# Mutations in a nanobody directed at a bacterial methyltransferase

The target is a bacterial class I SAM-dependent methyltransferase.

Target sequence, possibly a single domain of the protein: MNYYQNFNSTILDLVEESAVNFCEFGCGAGSLAQAVKKKIPHARYTGVDIAAEPLAQARHVLDNSILLNLDACPRWDENPQLLASRPSEGFDCIVFGDVLEHLYEPEKSVDQAAHWLRPGGCLIASVPNVQHW

Starting nanobody (VHH), numbered sequentially along the chain: QVQLVESGGALVQPGGSLRLSCAASGFTFSLFNMRWYRQAPGKEREWVAGMFNFDGSTSYEDSVKGRFTISRDDARNTVYLQMNSLKPEDTAVYYCNVALNEDYWGQGTQVTVSS

A model of the two together, with the target as the first chain:
Amino acid sequence: MNYYQNFNSTILDLVEESAVNFCEFGCGAGSLAQAVKKKIPHARYTGVDIAAEPLAQARHVLDNSILLNLDACPRWDENPQLLASRPSEGFDCIVFGDVLEHLYEPEKSVDQAAHWLRPGGCLIASVPNVQHW
Amino acid sequence: QVQLVESGGALVQPGGSLRLSCAASGFTFSLFNMRWYRQAPGKEREWVAGMFNFDGSTSYEDSVKGRFTISRDDARNTVYLQMNSLKPEDTAVYYCNVALNEDYWGQGTQVTVSS
């Protein structure tokens, strides 16, 4: 099982079947969104990536697709696409998929994610090859 | 106050053409993906066509590829569905959709393809 398949399986084990609203930063072509929707068909999935081609590949699996460079967006509530995608009580799950290690100020993104989660929501981050020699 | 208002549905003969319009308001139209769905009597609503906001790319359900074309006019906040070579199985209520914090739908417009 490759890294992404193992990461997707781990997230699926952690997610309650009552979870509805997901946001993934660094979503690529939407492999995690596809896995989540297979388990939770009513899930609403917002995907954010800097790359347009992977987002276009994910068009049927993402409910919202946002082309965004997080380093250029220090306040999420000032980005109209992020703000319009935010559920009124926050997301059930926010995922940073191999994106935090590329940011100048990752702590700002993590702080905002904490505020954009609903109470009891899940924040998950992956960093490739850091803990697994 | 998101509003989507479909129009242009009509009765047409097989092989005919029809253009549907969806006027949108209450959100920044150009920033979001727009989609068309349809619902035939006794069936579930099904996706027909979609357009991505960031590059204008389009996608279609297999049975309408080559016959239907989705387009948008950002200056008029309107998305269109051009339907050519219509068949009786295209008979349905057609709905416009945008996904923001939740899915928003118009009231639908009836398309009937019959001899």

All structures and binding effects described here are computed predictions, not experimental findings.

## Positions across the binding loops

The first mutant of the starting design, which serves as the initial baseline, combines S59R in CDR2 with L100Y in CDR3. The starting nanobody cannot be placed reliably on the target, so neither S59 nor L100 has assignable contacts. Taken as a pair, the mutations are predicted to disfavor binding and are not kept. The mutant's placement is also uncertain, and the loss cannot be traced to either of the larger side chains.

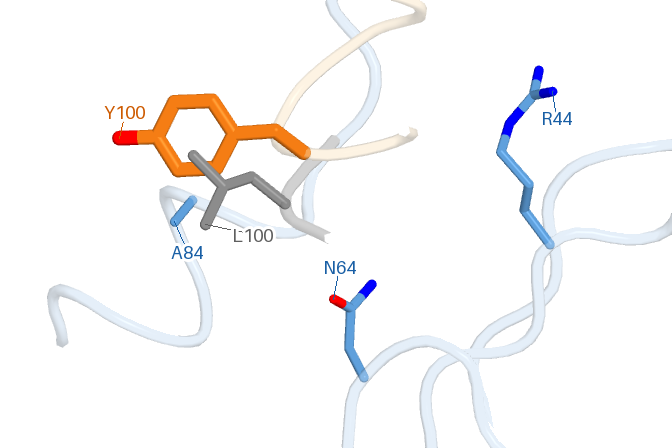
Binder mutation L100Y with target residues R44, N64 and A84, showing the old side chain in gray, the new one in orange and the target in blue. Here and below, any dashes link polar atoms that lie close in one sampled model; the text follows the consensus of the predictions, so the two can differ.

L31V replaces a CDR1 leucine, whose partners are likewise undefined, with a shorter, β-branched residue. The mutant is predicted to bind less strongly than the baseline. It has no dependable binding geometry, so contacts cannot explain the decline.

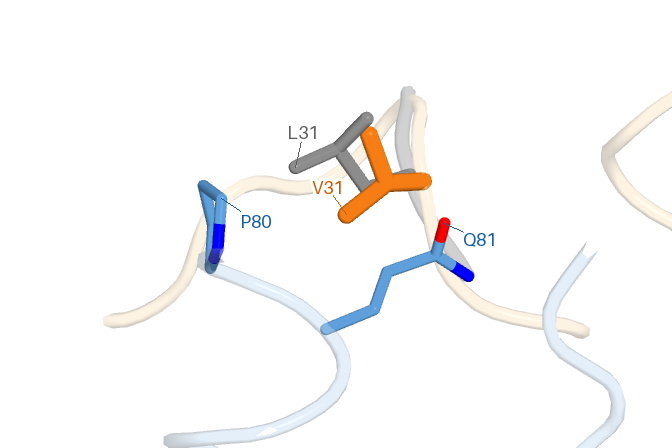
Binder mutation L31V with target residues P80 and Q81.

L100M exchanges the CDR3 leucine, still without known contacts, for a flexible, unbranched side chain. According to the prediction, the nanobody is about as good at holding the target as before, and the baseline keeps leucine. The complex remains ill defined, but the similar size and hydrophobicity of the two residues may account for the tolerance.

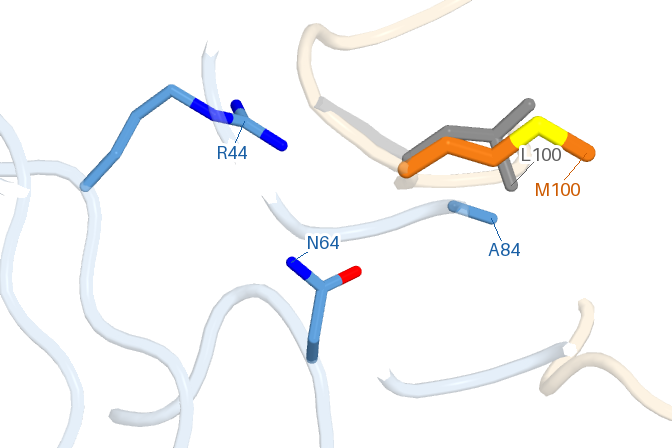
Binder mutation L100M with target residues R44, N64 and A84.

F32M removes an aromatic ring from CDR1, at a position with no established partner in the baseline. The mutation is classed as reducing predicted affinity. Methionine keeps the nonpolar character but not the flat, rigid surface; without a trustworthy model of the complex, it is unclear whether that is the cause.

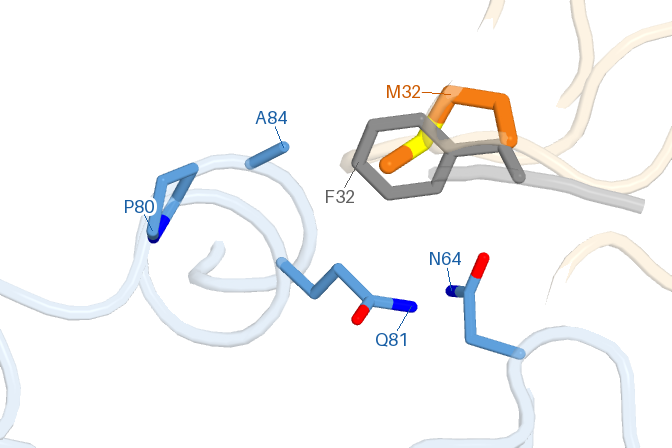
Binder mutation F32M with target residues N64, P80, Q81 and A84.

Consider L31R together with L100I, which put a positive charge in CDR1 and a β-branched residue in CDR3 in place of leucines with unresolved contacts. The combination tends to worsen computed binding. No reliable interface emerges, and the effects of the two mutations cannot be separated.

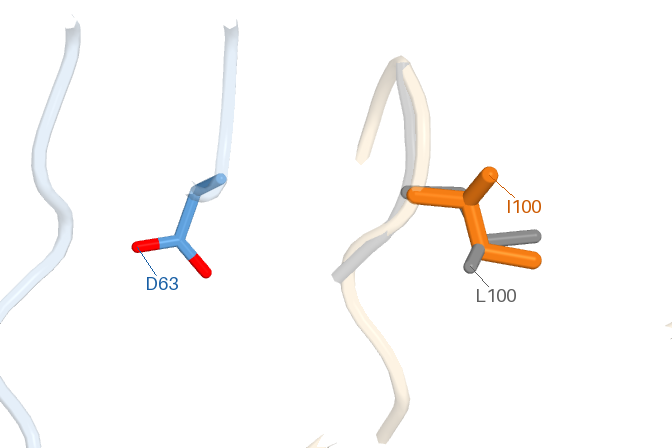
Binder mutation L100I with target residue D63, the old binder being superimposed on the mutant's pose.

N33L and L100N make a polar CDR1 position hydrophobic and a hydrophobic CDR3 position polar. What the original residues touch is again unknown. Taken together, the mutations appear to disfavor binding in the model, and the starting design remains the baseline. The mutant's orientation on the target is too uncertain to suggest a reason.

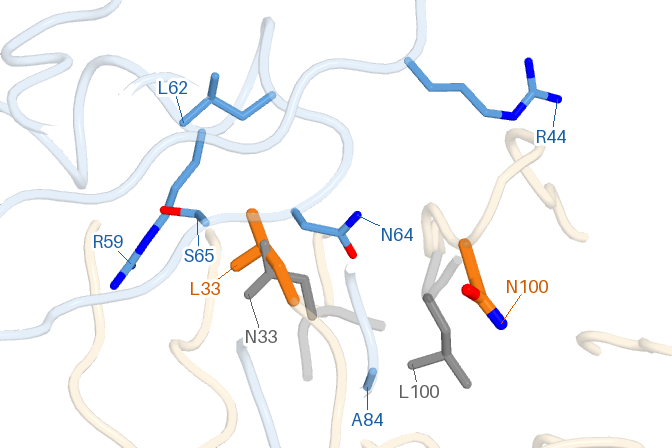
Binder mutations N33L and L100N with target residues R44, R59, L62, N64, S65 and A84.

## CDR2 positions 59 and 52

S59D places a carboxylate in CDR2, where the serine has no assignable partner. This mutant is predicted to bind more strongly than the baseline and takes its place. The nanobody now adopts a credible position, with its D59 hydrogen-bonding to target H60 and packing against it. A short acidic side chain plausibly suits this helical patch, where the histidine can donate a hydrogen bond and the neighboring target R59 supplies positive charge. The earlier decline with S59R fits this reading, although that mutant also carries L100Y.

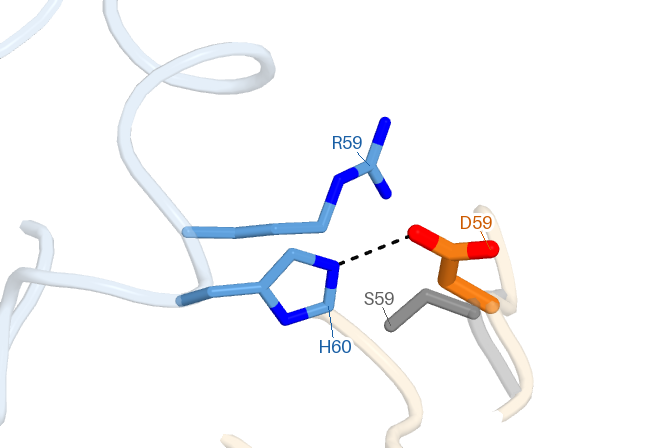
Binder mutation S59D with target residues R59 and H60.

On the S59D background, F52W enlarges a CDR2 aromatic residue that rests against target R59. According to the prediction, it makes the nanobody better at holding the target, and it is carried forward. W52 lies against both R59 and H60 of the target, while binder A99 loses its contact with target D63. The broader indole ring probably covers more of this patch, since arginine and histidine both have planar groups that pair well with aromatic faces.

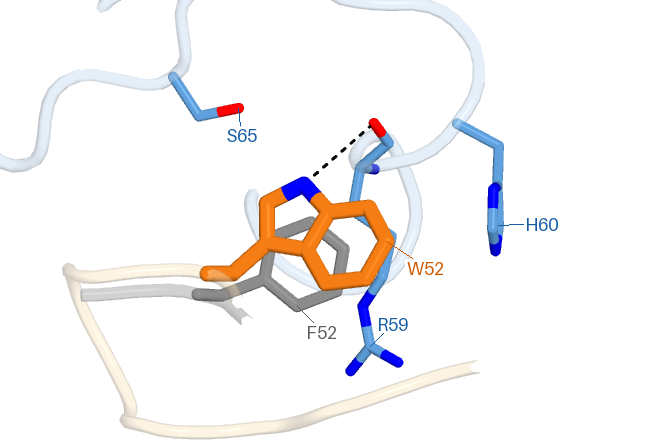
Binder mutation F52W with target residues R59, H60 and S65.

## CDR1 and the target helix at P80

L31V is now made in the baseline carrying S59D and F52W. Here binder L31 packs against target P80, and its backbone forms a hydrogen bond to target Q81. The mutation is classed as sharply reducing predicted affinity, and leucine stays. With valine, the nanobody no longer has a well-defined position. The shorter residue may fail to reach the proline ring, or its branching may disturb the loop backbone. The direction of the effect is the same as in the starting design.

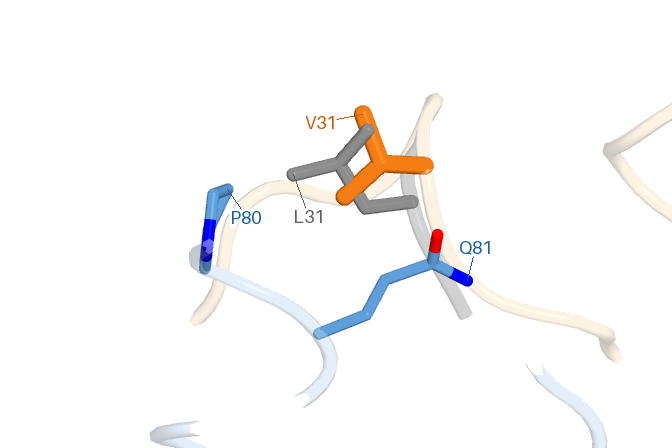
Binder mutation L31V beside target residues P80 and Q81.

## CDR3 and the contact with target H60

Consider E102Y, which replaces a CDR3 glutamate that only grazes target R44. It worsens predicted binding by a wide margin and is set aside. Y102 is just as peripheral to that arginine. Elsewhere, binder N33 gains a hydrogen bond to target S65, binder R35 gains one to the backbone of target L62, and binder A99 again meets target D63, while binder W52 loses target H60. These contacts do not readily explain so large a drop, although removing a negative charge near target R44 may contribute.

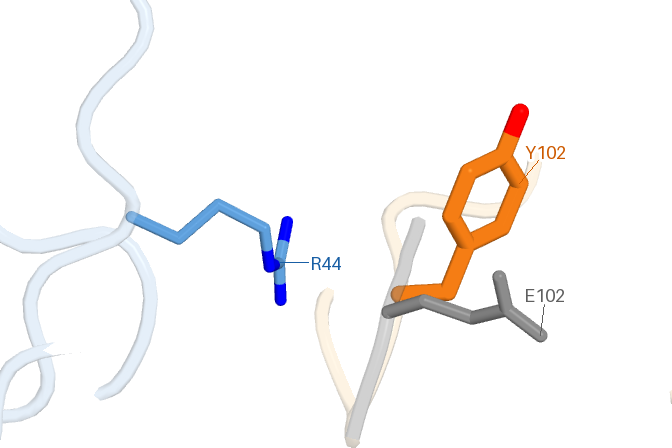
Binder mutation E102Y with target residue R44.

N101W introduces a bulky ring at a CDR3 position whose contact is a main-chain hydrogen bond with the backbone of target A84. Taken on its own, the mutation is predicted to disfavor binding and is not retained. W101 preserves that bond, adds one from its backbone to target R44, and lies along target S85, R86 and P87. In CDR2, however, packing is lost between binder F54 and target S65 and between binder D59 and target H60. Accommodating the indole may shift the nanobody enough to cost more in CDR2 than is gained locally.

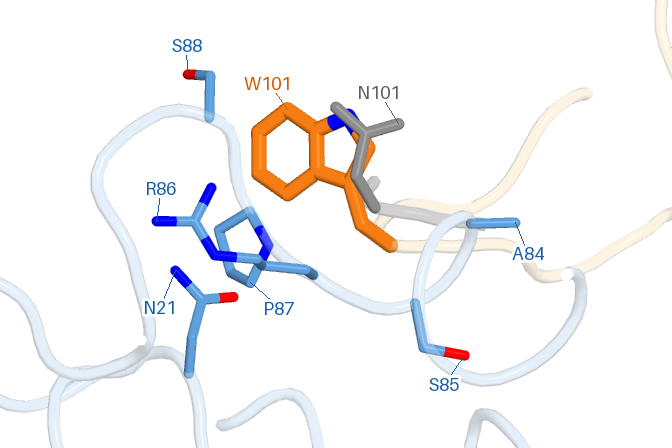
Binder mutation N101W with target residues N21, A84, S85, R86, P87 and S88.

D59Y puts a large, neutral aromatic residue in place of the binder aspartate that hydrogen-bonds to and packs against target H60. The mutant is expected to bind far less strongly than the baseline, so D59 stays. As with serine or arginine at this position, the complex cannot be modelled with confidence. Taken together, these variants suggest that the site prefers a compact, negatively charged group, and that a hydroxyl able to hydrogen-bond is no substitute.

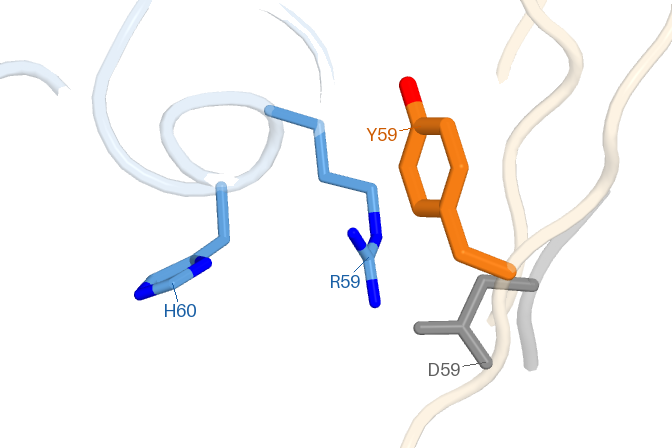
Binder mutation D59Y with target residues R59 and H60.

L100N is next made alone. In the baseline, binder L100 sits against target A84, while its backbone hydrogen-bonds to target R44 and N64. According to the prediction, asparagine makes the nanobody much worse at holding the target. The mutant's placement is too doubtful for new contacts to be read. Because asparagine resembles leucine in shape, the likely problem is its polar amide facing the methyl group of the target alanine.

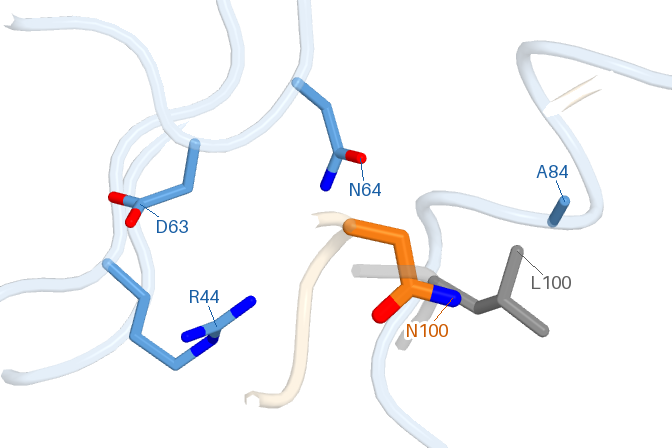
Binder mutation L100N with target residues R44, D63, N64 and A84.

L100A trims the same leucine, the partner of target A84, to a methyl group while keeping it nonpolar. This mutation is classed as greatly reducing computed affinity, and the baseline is unchanged. Again no reliable complex results. Alanine has the same backbone groups as leucine, so the result suggests that a hydrophobic side chain of some length is needed, perhaps to hold the main chain in place against target R44 and N64.

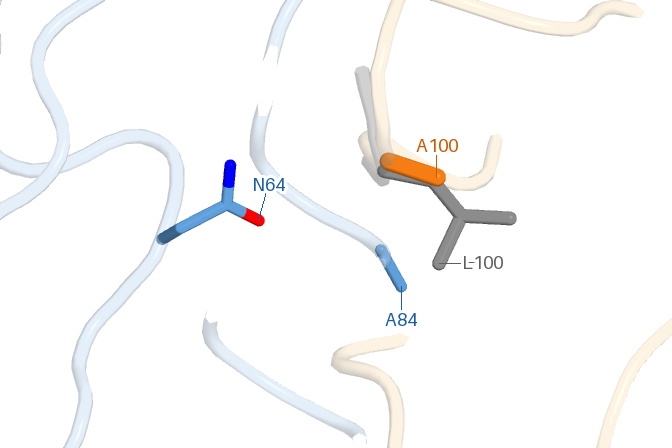
Binder mutation L100A with target residues N64 and A84.

Consider N101E, which adds a negative charge where the binder asparagine engages target A84 only backbone to backbone. It leaves predicted binding about where it was and is not adopted. E101 keeps that bond, and its backbone also bonds to target R44. Elsewhere, binder R35 gains a hydrogen bond to the backbone of target L62, and binder D59 forms a salt bridge with target R59. These additions bring no evident benefit. The glutamate side chain itself finds no partner, which may be why the exchange matters little.

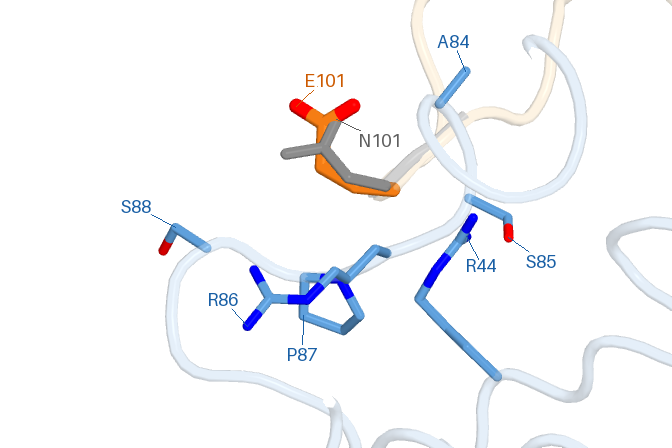
Binder mutation N101E with target residues R44, A84, S85, R86, P87 and S88.

## The surfaces around target R59 and A84

S57Y replaces a CDR2 serine that hydrogen-bonds to target R59. On its own, the mutation appears binding-neutral in the model, and serine is retained. Y57 packs against the same arginine instead of hydrogen-bonding to it, so one interaction is probably traded for another of similar value.

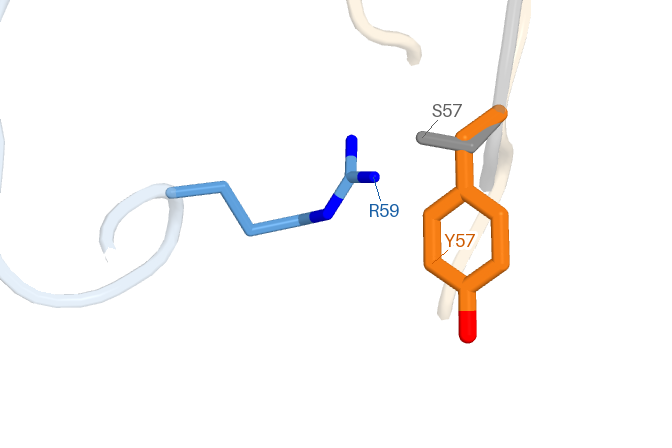
Binder mutation S57Y with target residue R59.

D55I and L100M are introduced together. Binder D55, in CDR2, forms a salt bridge with target R59, and binder L100 contacts target A84 while bonding through its backbone to target R44 and N64. The double mutant is predicted to bind more strongly than the baseline, and both mutations are kept.

I55 packs against target A52, and M100 reproduces the contacts of leucine. Binder D59 now packs against target R59 and forms a salt bridge with it, binder N33 gains a hydrogen bond to the backbone of target S65, and binder W52 loses contact with target H60. One interpretation is that position 55 gains a hydrophobic contact while D59 takes over the pairing with arginine. L100M alone is about neutral in the starting design, but neither mutation is isolated on the present background, so the gain is assigned to the pair.

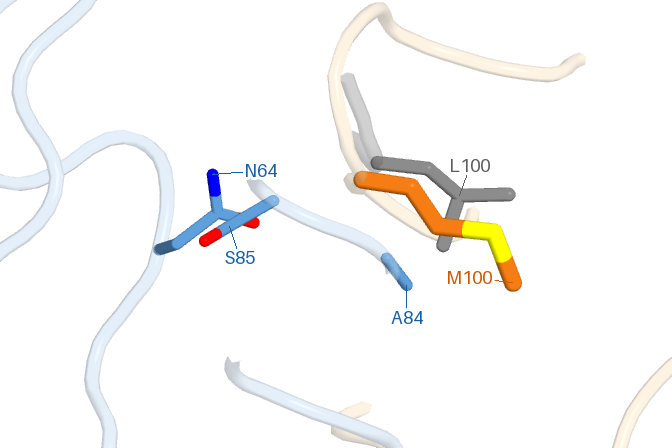
Binder mutation L100M with target residues N64, A84 and S85.

## The assembled interface

The best design overall carries F52W, D55I, S59D and L100M. It is predicted to bind far better than the starting nanobody, and its interface is modelled with moderate confidence.

Final sequence: QVQLVESGGALVQPGGSLRLSCAASGFTFSLFNMRWYRQAPGKEREWVAGMWNFIGSTDYEDSVKGRFTISRDDARNTVYLQMNSLKPEDTAVYYCNVAMNEDYWGQGTQVTVSS

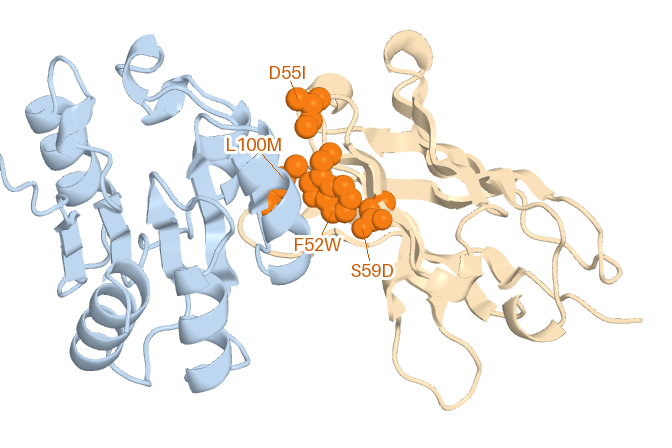
The whole final complex, with the target in pale blue, the binder in pale orange and the side chains that differ from the start as orange spheres.

Along the target helix from A52 to H60, the predictions favor a short acidic residue among aromatic and aliphatic ones. Aspartate at binder position 59 engages target R59 and H60, tryptophan at position 52 covers the arginine, and framework W47 meets the histidine. Binder I55 touches target A52, and binder F54 spans target A52, L55, A56, S65 and L67.

Around target P80 to A84, the predictions favor nonpolar side chains with enough reach: leucine at binder position 31 against P80, phenylalanine at 32 against Q81 and A84, and leucine or methionine at 100 against A84. The CDR3 backbone adds hydrogen bonds to target R44, N64 and A84. Binder D103 forms a salt bridge with target R44, although it also lies near the like-charged target D63. The roles of binder W47, F54 and D103 rest on modelled contacts alone, since none of them is mutated.

Binder position 57 tolerates tyrosine and position 101 tolerates glutamate, without predicted gain. The predictions argue against valine at 31, methionine at 32, a small or polar residue at 100, tyrosine at 59 or 102, and tryptophan at 101. They favor keeping both target patches engaged over adding contacts at one at the expense of the other.